# Fitting a minibinder to a Vibrio Crp/Fnr regulator

How does a protein grip a surface where small greasy patches lie among charges, polar side chains and exposed backbone? Each polar group it covers gives up water and needs a well-placed partner in return. Here a helical, 90-residue minibinder faces such a site on a Crp/Fnr family transcriptional regulator from Vibrio.

Target sequence: MTPKQSLMDLFGLSEEFATQLLEAGEVQTIDAGEILEVQGQELENFLFVFSGLISVYRQNFDGAERFAGFIPPGFMYSESAILNQTKLYGRYHIQETMTALVLPISTVLELYENNLEFNKLTAQHLSQKLLFTSRILFISHERNSNRKVGLALDSLYRVTNKRSIPISVEDLAGMLGMSRNTVSKTLDYWELQGAITNSKARVTFNSTEPFSSITDGMVF

Starting binder: MRKERIREFIKEFKEFLDYVKENPDISDEEILSYARDLEEKYADLDDEKADDLAFSMINGVKYGRNRKKLLVIAYNAADDFEKLLEEEDD

Here is the predicted structure of the unmutated complex.
């Protein structure tokens, strides 16, 4: 698909605004394995993600990194830091080779001040990110380890729409506030249920049917 | 041989996407049937990217995702996969 078609159909933008964005920025391919930015640095790039996958890690004041989620196609990176005029809150790792529209920061600030279509898009994306964060917060109160990990895996599956995601035992442990040993055992449980294969810091979803027993009746 | 079979998969996958795009009244059931047939035909390929493409269409339809968004994501992913194969050629 063309970059203009991606902006229109993936981000729901008008043709006029999509054209304006393409004139103001540059479409780039960014290879898997790159690290976009390091937490605590000034933001240098703003992206409209057309393809690929970004992993987000956040560093606590004690220096520990914790997996915070993915940025899939159809999302922007990194509107929160720009709009709050703060340093980055995390480290962003390109997990899959991606194509994106890259915009200058000054352009993004001008759009935020003057462009209603950009503001509506930003509000929609912030709302989606809030819903995901709220779901993870809700899951973090689950007492049963198998349910906690299962619900987190189901949530990541729904967000990414991918059969296989690059997530390790350490990533899940950090995200959920669990020991690595407990996460490893719960992944074994979900493997035995036929839901996943866990190998080489990747989780592959073989069937979502086993998750139905723990997601049944969830409103959110 | 394996690369050539992957190229064949990408070609058929794009043809599937073209069919869905050109038939806006096509039912979810028909899309799922086509995607499952494609997944089964190439199941022995044992390629993570190919598996992800077919599965993502099935999953996206099952979860009622916006069809236009789903198609764009799938086309872009297929294009990226094709580019990676070209970069691996001598």
């Amino acid at each position: 698909m063309t970059p203009k078609q991606s902006l229109m159909d993936l981000f729901g933008l008008s043709e006029e605004f999509a054209t304006q964005l393409l004139e103001a920025g540059e479409v780039q391919t960014i290879d898997a394995g790159e690290i976009l930015e390091v937490q605590g640095q000034e933001l240098e790039n703003f992206l409209f993600v057309f393809s690929g996958l970004i992993s987000v890690y956040r560093q606590n004041f004690d220096g520990a990194e914790r997996f915070a989620g993915f940025i899939p196609p159809g999302f922007m990176y990194s509107e929160s830091a720009i709009l709050n005029q703060t340093k980055l809150y995390g480290r962003y790792h390109i997990q899959e080779t991606m194509t994106a529209l890259v915009l200058p920061i000054s352009t993004v600030l001008e759009l935020y001040e003057n462009n209603l279509e950009f503001n509506k898009l930003t509000a929609q994306h912030l709302s989606q990110k809030l819903l995901f964060t709220s779901r993870i917060l809700f899951i973090s109160h689950e007492r049963n380890s198998n349910r906690k990990v299962g619900l987190a895996l189901d949530s990541l599956y729904r967000v990414t729409n991918k059969r296989s995601i690059p997530i390790s035992v350490e990533d899940l442990a950090g995200m959920l506030g669990m020991s690595r040993n407990t996460v490893s055992k719960t992944l074994d449980y979900w493997e035995l249920q036929g839901a996943i294969t866990n190998s080489k810091a990747r989780v592959t979803f073989n069937s979502t049917e086993p998750f139905s027993s723990i997601t049944d009746g969830m409103v959110f | 041989m394996r690369k050539e079979r992957i190229r064949e998969f990408i070609k058929e996958f794009k043809e599937f996407l073209d069919y869905v795009k050109e038939n806006p009244d096509i039912s979810d059931e028909e899309i799922l049937s086509y995607a499952r047939d494609l997944e089964e035909k190439y199941a022995d390929l044992d390629d993570e990217k190919a598996d992800d493409l077919a599965f993502s269409m099935i999953n996206g339809v099952k979860y009622g995702r916006n069809r236009k968004k789903l198609l764009v994501i799938a086309y872009n992913a297929a294009d990226d996969f094709e580019k990676l194969l070209e970069e691996e050629d001598d």

All structures and binding effects here are computed, not measured, and may be mistaken.

## Ile73 to Tyr

Problem: Ile73, in binder helix 4, rests against target Leu10. Is the interaction likely to be reinforced by swapping it for Tyr?

Solution: No, it is likely undermined, and the starting design stays. No reliable bound arrangement emerges; the larger, more polar ring may fit poorly beside the leucine.

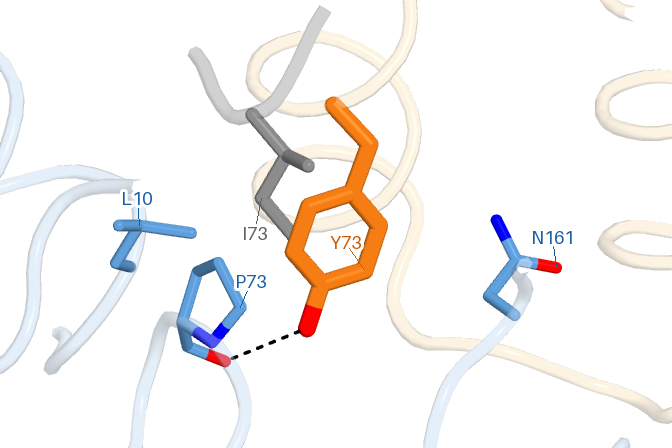
Ile73 to Tyr, with the old side chain gray, the new one orange, and target Leu10, Pro73 and Asn161 blue. These views use one predicted model apiece and draw its polar contacts as dashes; the text follows the consensus of the predictions, so the two can differ.

## Asn59 to Gly

Problem: Asn59, in binder helix 3, packs against and hydrogen-bonds to target Tyr157 and Asn161. Evaluate a swap to Gly against the best design so far.

Solution: It probably outperforms that design by a wide margin, and Gly59 is carried forward. Glycine only grazes target Tyr157, Asn161 and Thr208, but binder Phe55 gains packing against target Lys162, Ser207 and Thr208. Removing the side chain may let the helix settle more snugly, outweighing the lost hydrogen bonds.

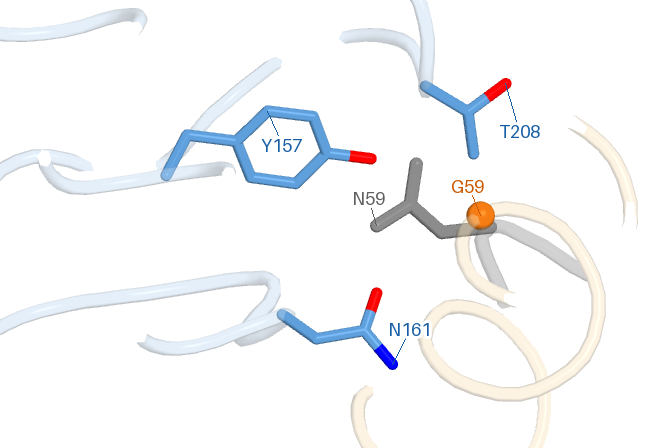
Asn59 to Gly, with target Tyr157, Asn161 and Thr208.

## Asn76 to Asp

Problem: Asn76, in binder helix 4, hydrogen-bonds to target Ser6 and the backbone of target Met1 and Phe50. Does swapping it for Asp reduce binding?

Solution: Yes, predicted binding falls sharply, and Asn76 stays. The complex cannot be modelled confidently. Unlike an amide, a carboxylate cannot donate hydrogen bonds, so Asp may leave an unpartnered charge against the target's backbone.

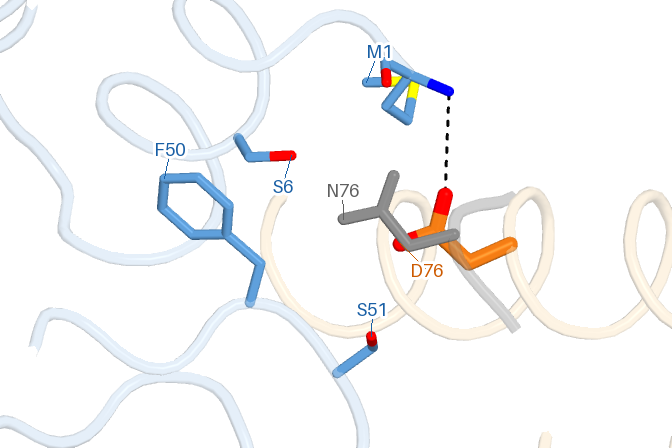
Asn76 to Asp, with target Met1, Ser6, Phe50 and Ser51.

## Lys69 to Arg

Problem: Lys69, in binder helix 4, lies against target Leu10. Is binding diminished with Arg here?

Solution: No, predicted binding is about the same, and Lys69 stays. Arg keeps the packing and adds a hydrogen bond to the backbone of target Leu10, which perhaps merely replaces a bond to water.

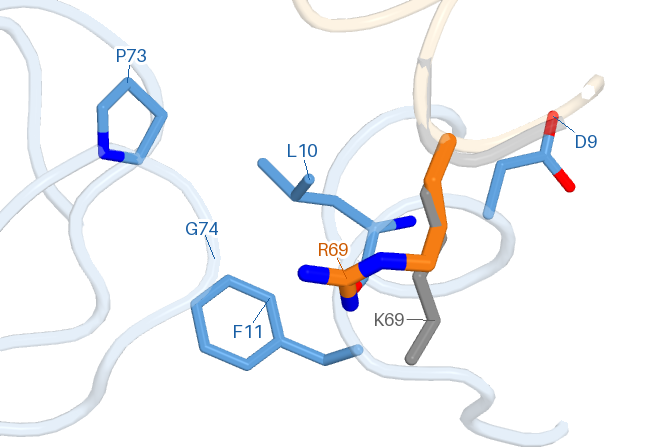
Lys69 to Arg, with target Asp9, Leu10 and Phe11.

## Glu48 to Gln, Phe55 to Ser, Gly60 to Trp, Ile73 to Phe

Problem: In binder helix 3, Glu48 bonds to target Ser164 and Arg202, Phe55 lies against a target patch including Tyr157 and Arg163, and Gly60 skims target Asn161. Binder Ile73 meets target Leu10 and Pro73. Are swaps to Gln, Ser, Trp and Phe, respectively, likely to reinforce the interaction?

Solution: No, it is likely much undermined, and none is kept. The binder finds no dependable placement. Lost charge, lost aromatic packing and added bulk could each contribute.

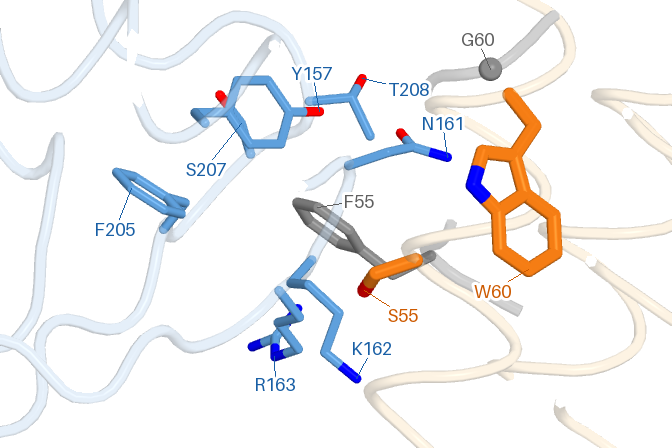
Phe55 to Ser and Gly60 to Trp, overlaid on the earlier design's pose, with target Tyr157, Asn161 and Arg163.

## Gly59 to Glu

Problem: Binder Gly59 lightly brushes target Tyr157, Asn161 and Thr208. Evaluate a swap to Glu against the best design so far.

Solution: It probably underperforms badly, so Gly59 stays. Glu packs against target Tyr157 and hydrogen-bonds to target Thr208, but binder Asp52 loses its salt bridge to target Lys162 and its bond to the target's Arg163 backbone. A side chain here seems to disturb the seating of the helix.

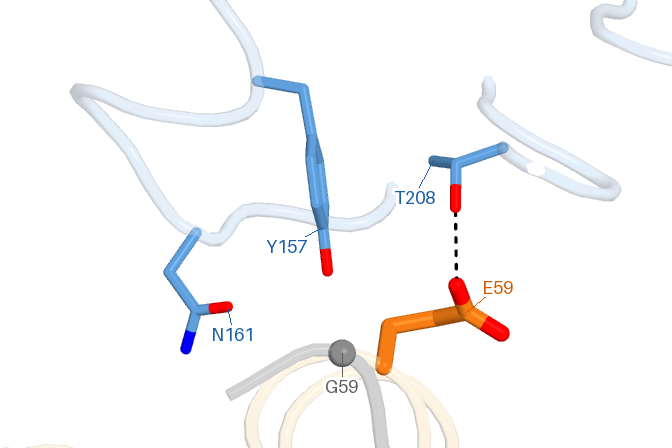
Gly59 to Glu, with target Tyr157, Asn161 and Thr208.

## Asp51 to Glu, Gly59 to Asn

Problem: In binder helix 3, Asp51 hardly reaches target Arg163, and Gly59 sits lightly by target Tyr157. Does swapping them for Glu and Asn reduce binding?

Solution: Yes, predicted binding drops steeply, and neither is kept. Glu51 forms a salt bridge with target Arg163 and Asn59 hydrogen-bonds to target Tyr157, yet binder Phe55 loses the packing it gained with glycine. Since this reverses the earlier single swap, Asn59 is the likelier cause.

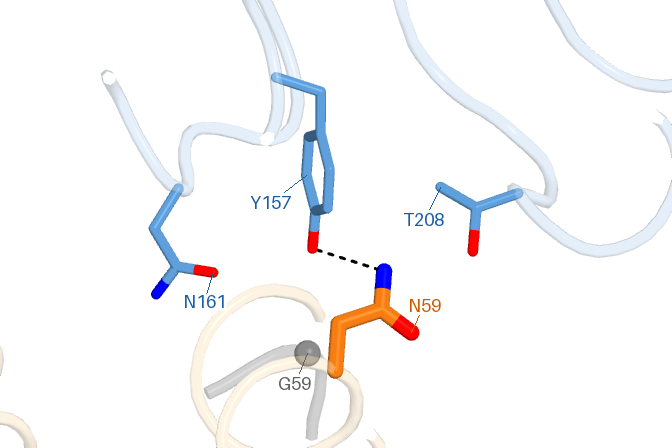
Gly59 to Asn, with target Tyr157, Asn161 and Thr208.

## Glu48 to Gln, Asp51 to Glu, Lys62 to Asn, Lys69 to Met

Problem: In binder helix 3, Glu48 and Lys62 form salt bridges with target Arg202 and Glu209, respectively, and Asp51 grazes target Arg163. Binder Lys69 leans on target Leu10. Is binding diminished in the design with Gln48, Glu51, Asn62 and Met69?

Solution: Yes, it is predicted to be greatly diminished, and the swaps are dropped. No trustworthy complex emerges. Removing charges that pair with the target may matter, but no swap is isolated.

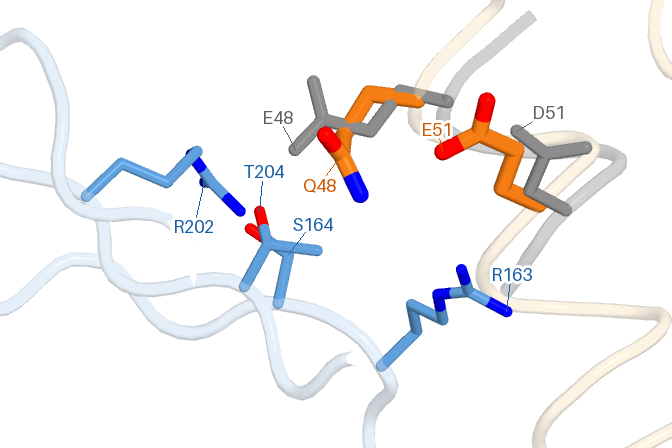
Glu48 to Gln and Asp51 to Glu, with target Arg163, Ser164 and Arg202.

## Lys21 to Tyr, Ser56 to Asp

Problem: Lys21, in binder helix 1, just reaches target Met1. Ser56, in helix 3, hydrogen-bonds with target Asn161. Are swaps to Tyr21 and Asp56 likely to reinforce the interaction?

Solution: Yes, it is likely reinforced, and both are carried forward. Tyr21 hydrogen-bonds to target Gln5 and Asp9. Asp56 keeps a backbone bond to target Asn161, packs against target Lys162 and bonds to the target's Arg163 backbone. Binder Asp52 shifts its salt bridge from target Lys162 to Arg163. The new helix 1 foothold could help, as could extra negative charge beside this basic stretch.

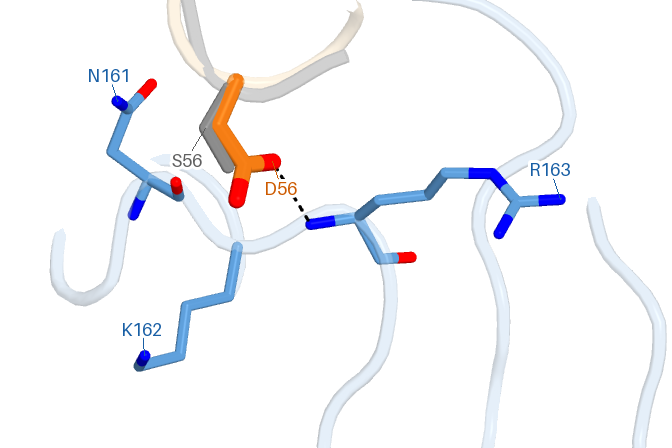
Ser56 to Asp, with target Asn161, Lys162 and Arg163.

## Glu48 to Met, Phe55 to Tyr, Gly60 to Ala, Lys69 to Gln

Problem: Binder Glu48 now skims target Arg163, Phe55 covers the target's Tyr157 patch, Gly60 bonds through its backbone to target Asn161, and Lys69 meets target Leu10. Evaluate swaps to Met, Tyr, Ala and Gln, respectively.

Solution: This design probably falls far below the best design so far and is set aside. Its binding geometry is uncertain. Even a methyl at binder position 60 might crowd target Asn161, though the other swaps could be responsible.

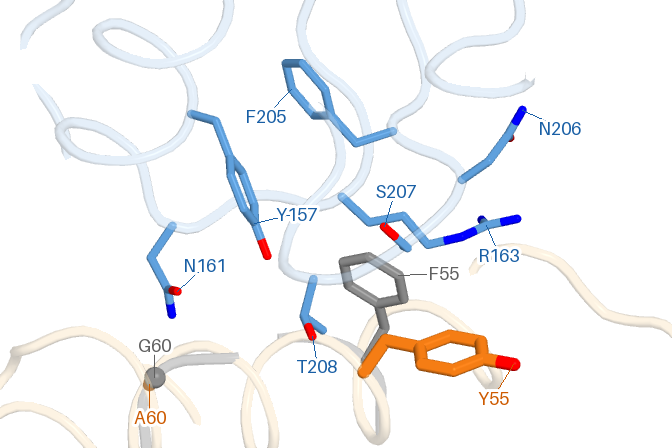
Phe55 to Tyr and Gly60 to Ala, overlaid on the earlier design's pose, with target Tyr157, Asn161 and Arg163.

## Leu32 to Ile

Problem: Leu32, in binder helix 2, makes no lasting contact with the target. Does swapping it for Ile reduce binding?

Solution: No, predicted binding holds about level, and Leu32 stays. Ile also lacks steady contact, which may explain the tolerance, although binder Tyr21 loses its hydrogen bond to target Asp9.

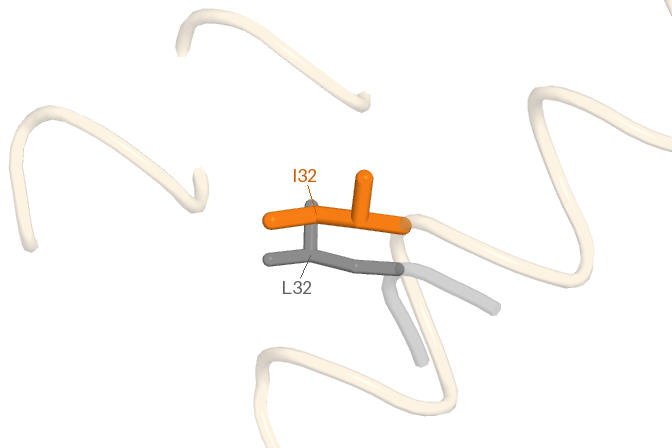
Leu32 to Ile, with no target residue near enough to draw.

## Phe55 to Ser, Asp80 to Tyr

Problem: Binder Phe55 nestles against target Tyr157, Arg163, Ser207 and Thr208. Asp80, in binder helix 4, hydrogen-bonds to target Ser51. Is binding diminished with Ser55 and Tyr80?

Solution: Yes, computed binding is much diminished, and neither is kept. Ser55 packs only against target Arg163, Tyr80 bonds to target Thr97 instead, and binder Tyr21 and Lys62 lose hydrogen bonds. Serine probably cannot replace the ring's broad surface, but Tyr80 may share the blame.

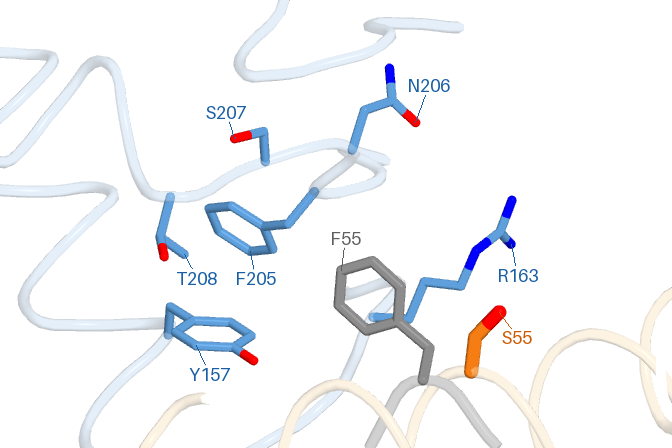
Phe55 to Ser, with target Tyr157, Arg163, Ser207 and Thr208.

## Tyr21 to His, Arg65 to Asn

Problem: Binder Tyr21 hydrogen-bonds to target Gln5 and Asp9. Arg65, in a binder loop, bonds to target Asn161 and the target's Arg158 backbone. Are swaps to His21 and Asn65 likely to reinforce the interaction?

Solution: No, it is likely undermined, and both are dropped. His21 has no steady target partner, and Asn65 only brushes target Asn161. Both shorter side chains may lack the necessary reach.

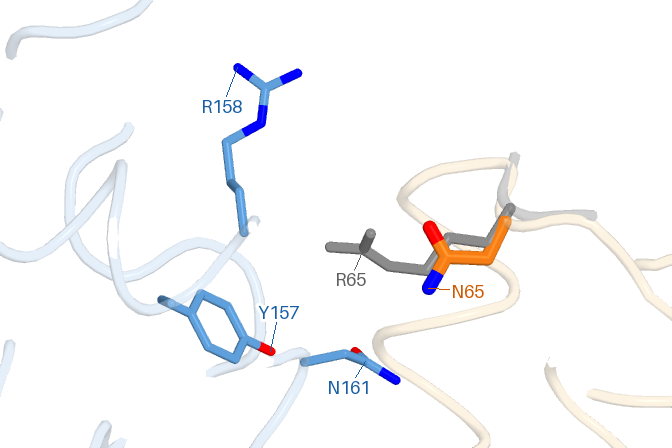
Arg65 to Asn, with target Tyr157, Arg158 and Asn161.

## Tyr21 to Glu, Gly59 to Arg

Problem: Binder Tyr21 engages target Gln5 and Asp9, while Gly59 skims target Tyr157, Asn161 and Thr208. Evaluate swaps to Glu21 and Arg59 against the best design so far.

Solution: The pair probably underperforms by a wide margin and is discarded. No convincing bound structure results. Glu21 may repel target Asp9, and Arg59 may obstruct close approach, as Asn and Glu seem to do there.

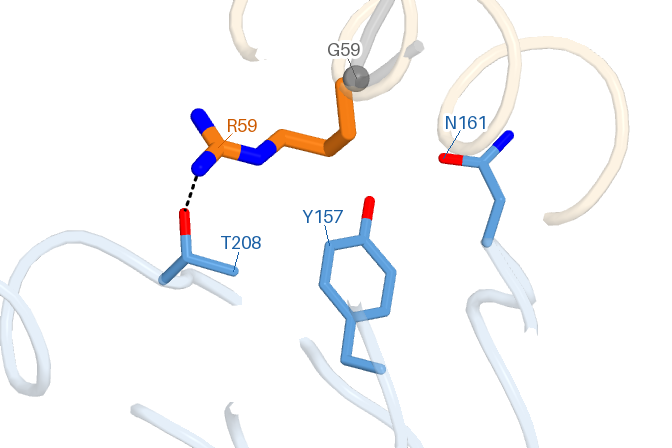
Gly59 to Arg, with target Tyr157, Asn161 and Thr208.

## Asp51 to Ile, Tyr63 to Gln, Phe81 to Tyr, Lys83 to Arg

Problem: In binder helix 3, Asp51 grazes target Arg163 and Tyr63 grazes target Arg158. In helix 4, Phe81 has no lasting target contact and Lys83 just reaches target Thr99. Does swapping in Ile51, Gln63, Tyr81 and Arg83 reduce binding?

Solution: No, predicted binding increases, and all four are kept. Ile51 packs against target Arg163, while the other three touch the target faintly at most. Binder Ile73 gains packing with target Pro73, and binder Arg65 loses its hydrogen bond to target Asn161. A nonpolar side chain may suit arginine's hydrocarbon stem, but no single swap can be credited.

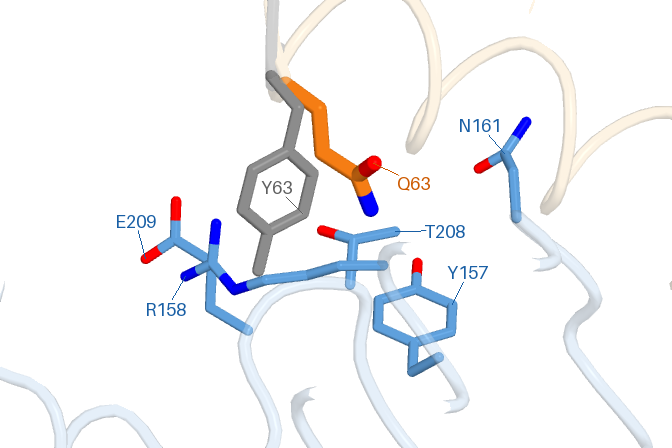
Tyr63 to Gln, with target Tyr157, Arg158 and Asn161.

## What this target wants

The best design overall carries Tyr21, Ile51, Asp56, Gly59, Gln63, Tyr81 and Arg83. Its interface is confidently modelled, and it is predicted to bind far better than the start.

Final binder: MRKERIREFIKEFKEFLDYVYENPDISDEEILSYARDLEEKYADLDDEKAIDLAFDMIGGVKQGRNRKKLLVIAYNAADDYERLLEEEDD

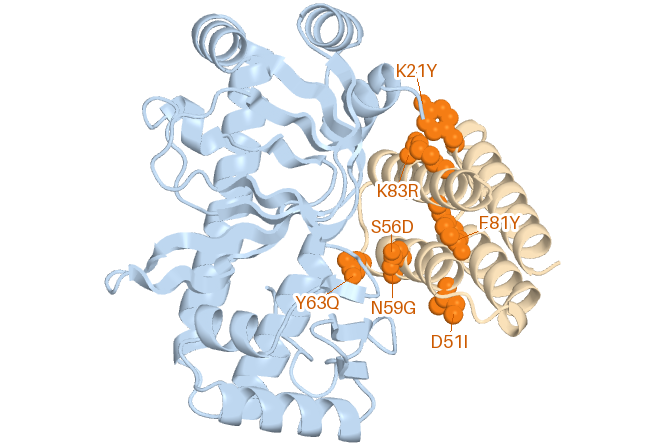
The final complex, with the target pale blue, the binder pale orange and side chains that differ from the start as orange spheres.

The predictions favor close seating of binder helix 3. Glycine at position 59 is the clearest lesson. Evidence from combined swaps also favors Phe55 against target Tyr157, Gly60 beside target Asn161, and nonpolar Ile51 with acidic Asp56 around target Arg163, which pairs with binder Glu48 and Asp52.

On helix 4, they favor aliphatic Ile73, alongside the untested Val72, against target Leu10, and the neutral amide of Asn76 facing the target's backbone. The binder's long hydrogen-bonding side chains, Tyr21, Lys62 and Arg65, appear to support this core.

The predictions argue against Asn, Glu or Arg at binder position 59, Asp at 76, aromatic rings at 73 and, less certainly, shrinking Phe55 or enlarging Gly60. An added hydrogen bond or salt bridge seems worthwhile only when its neighbors keep their fit.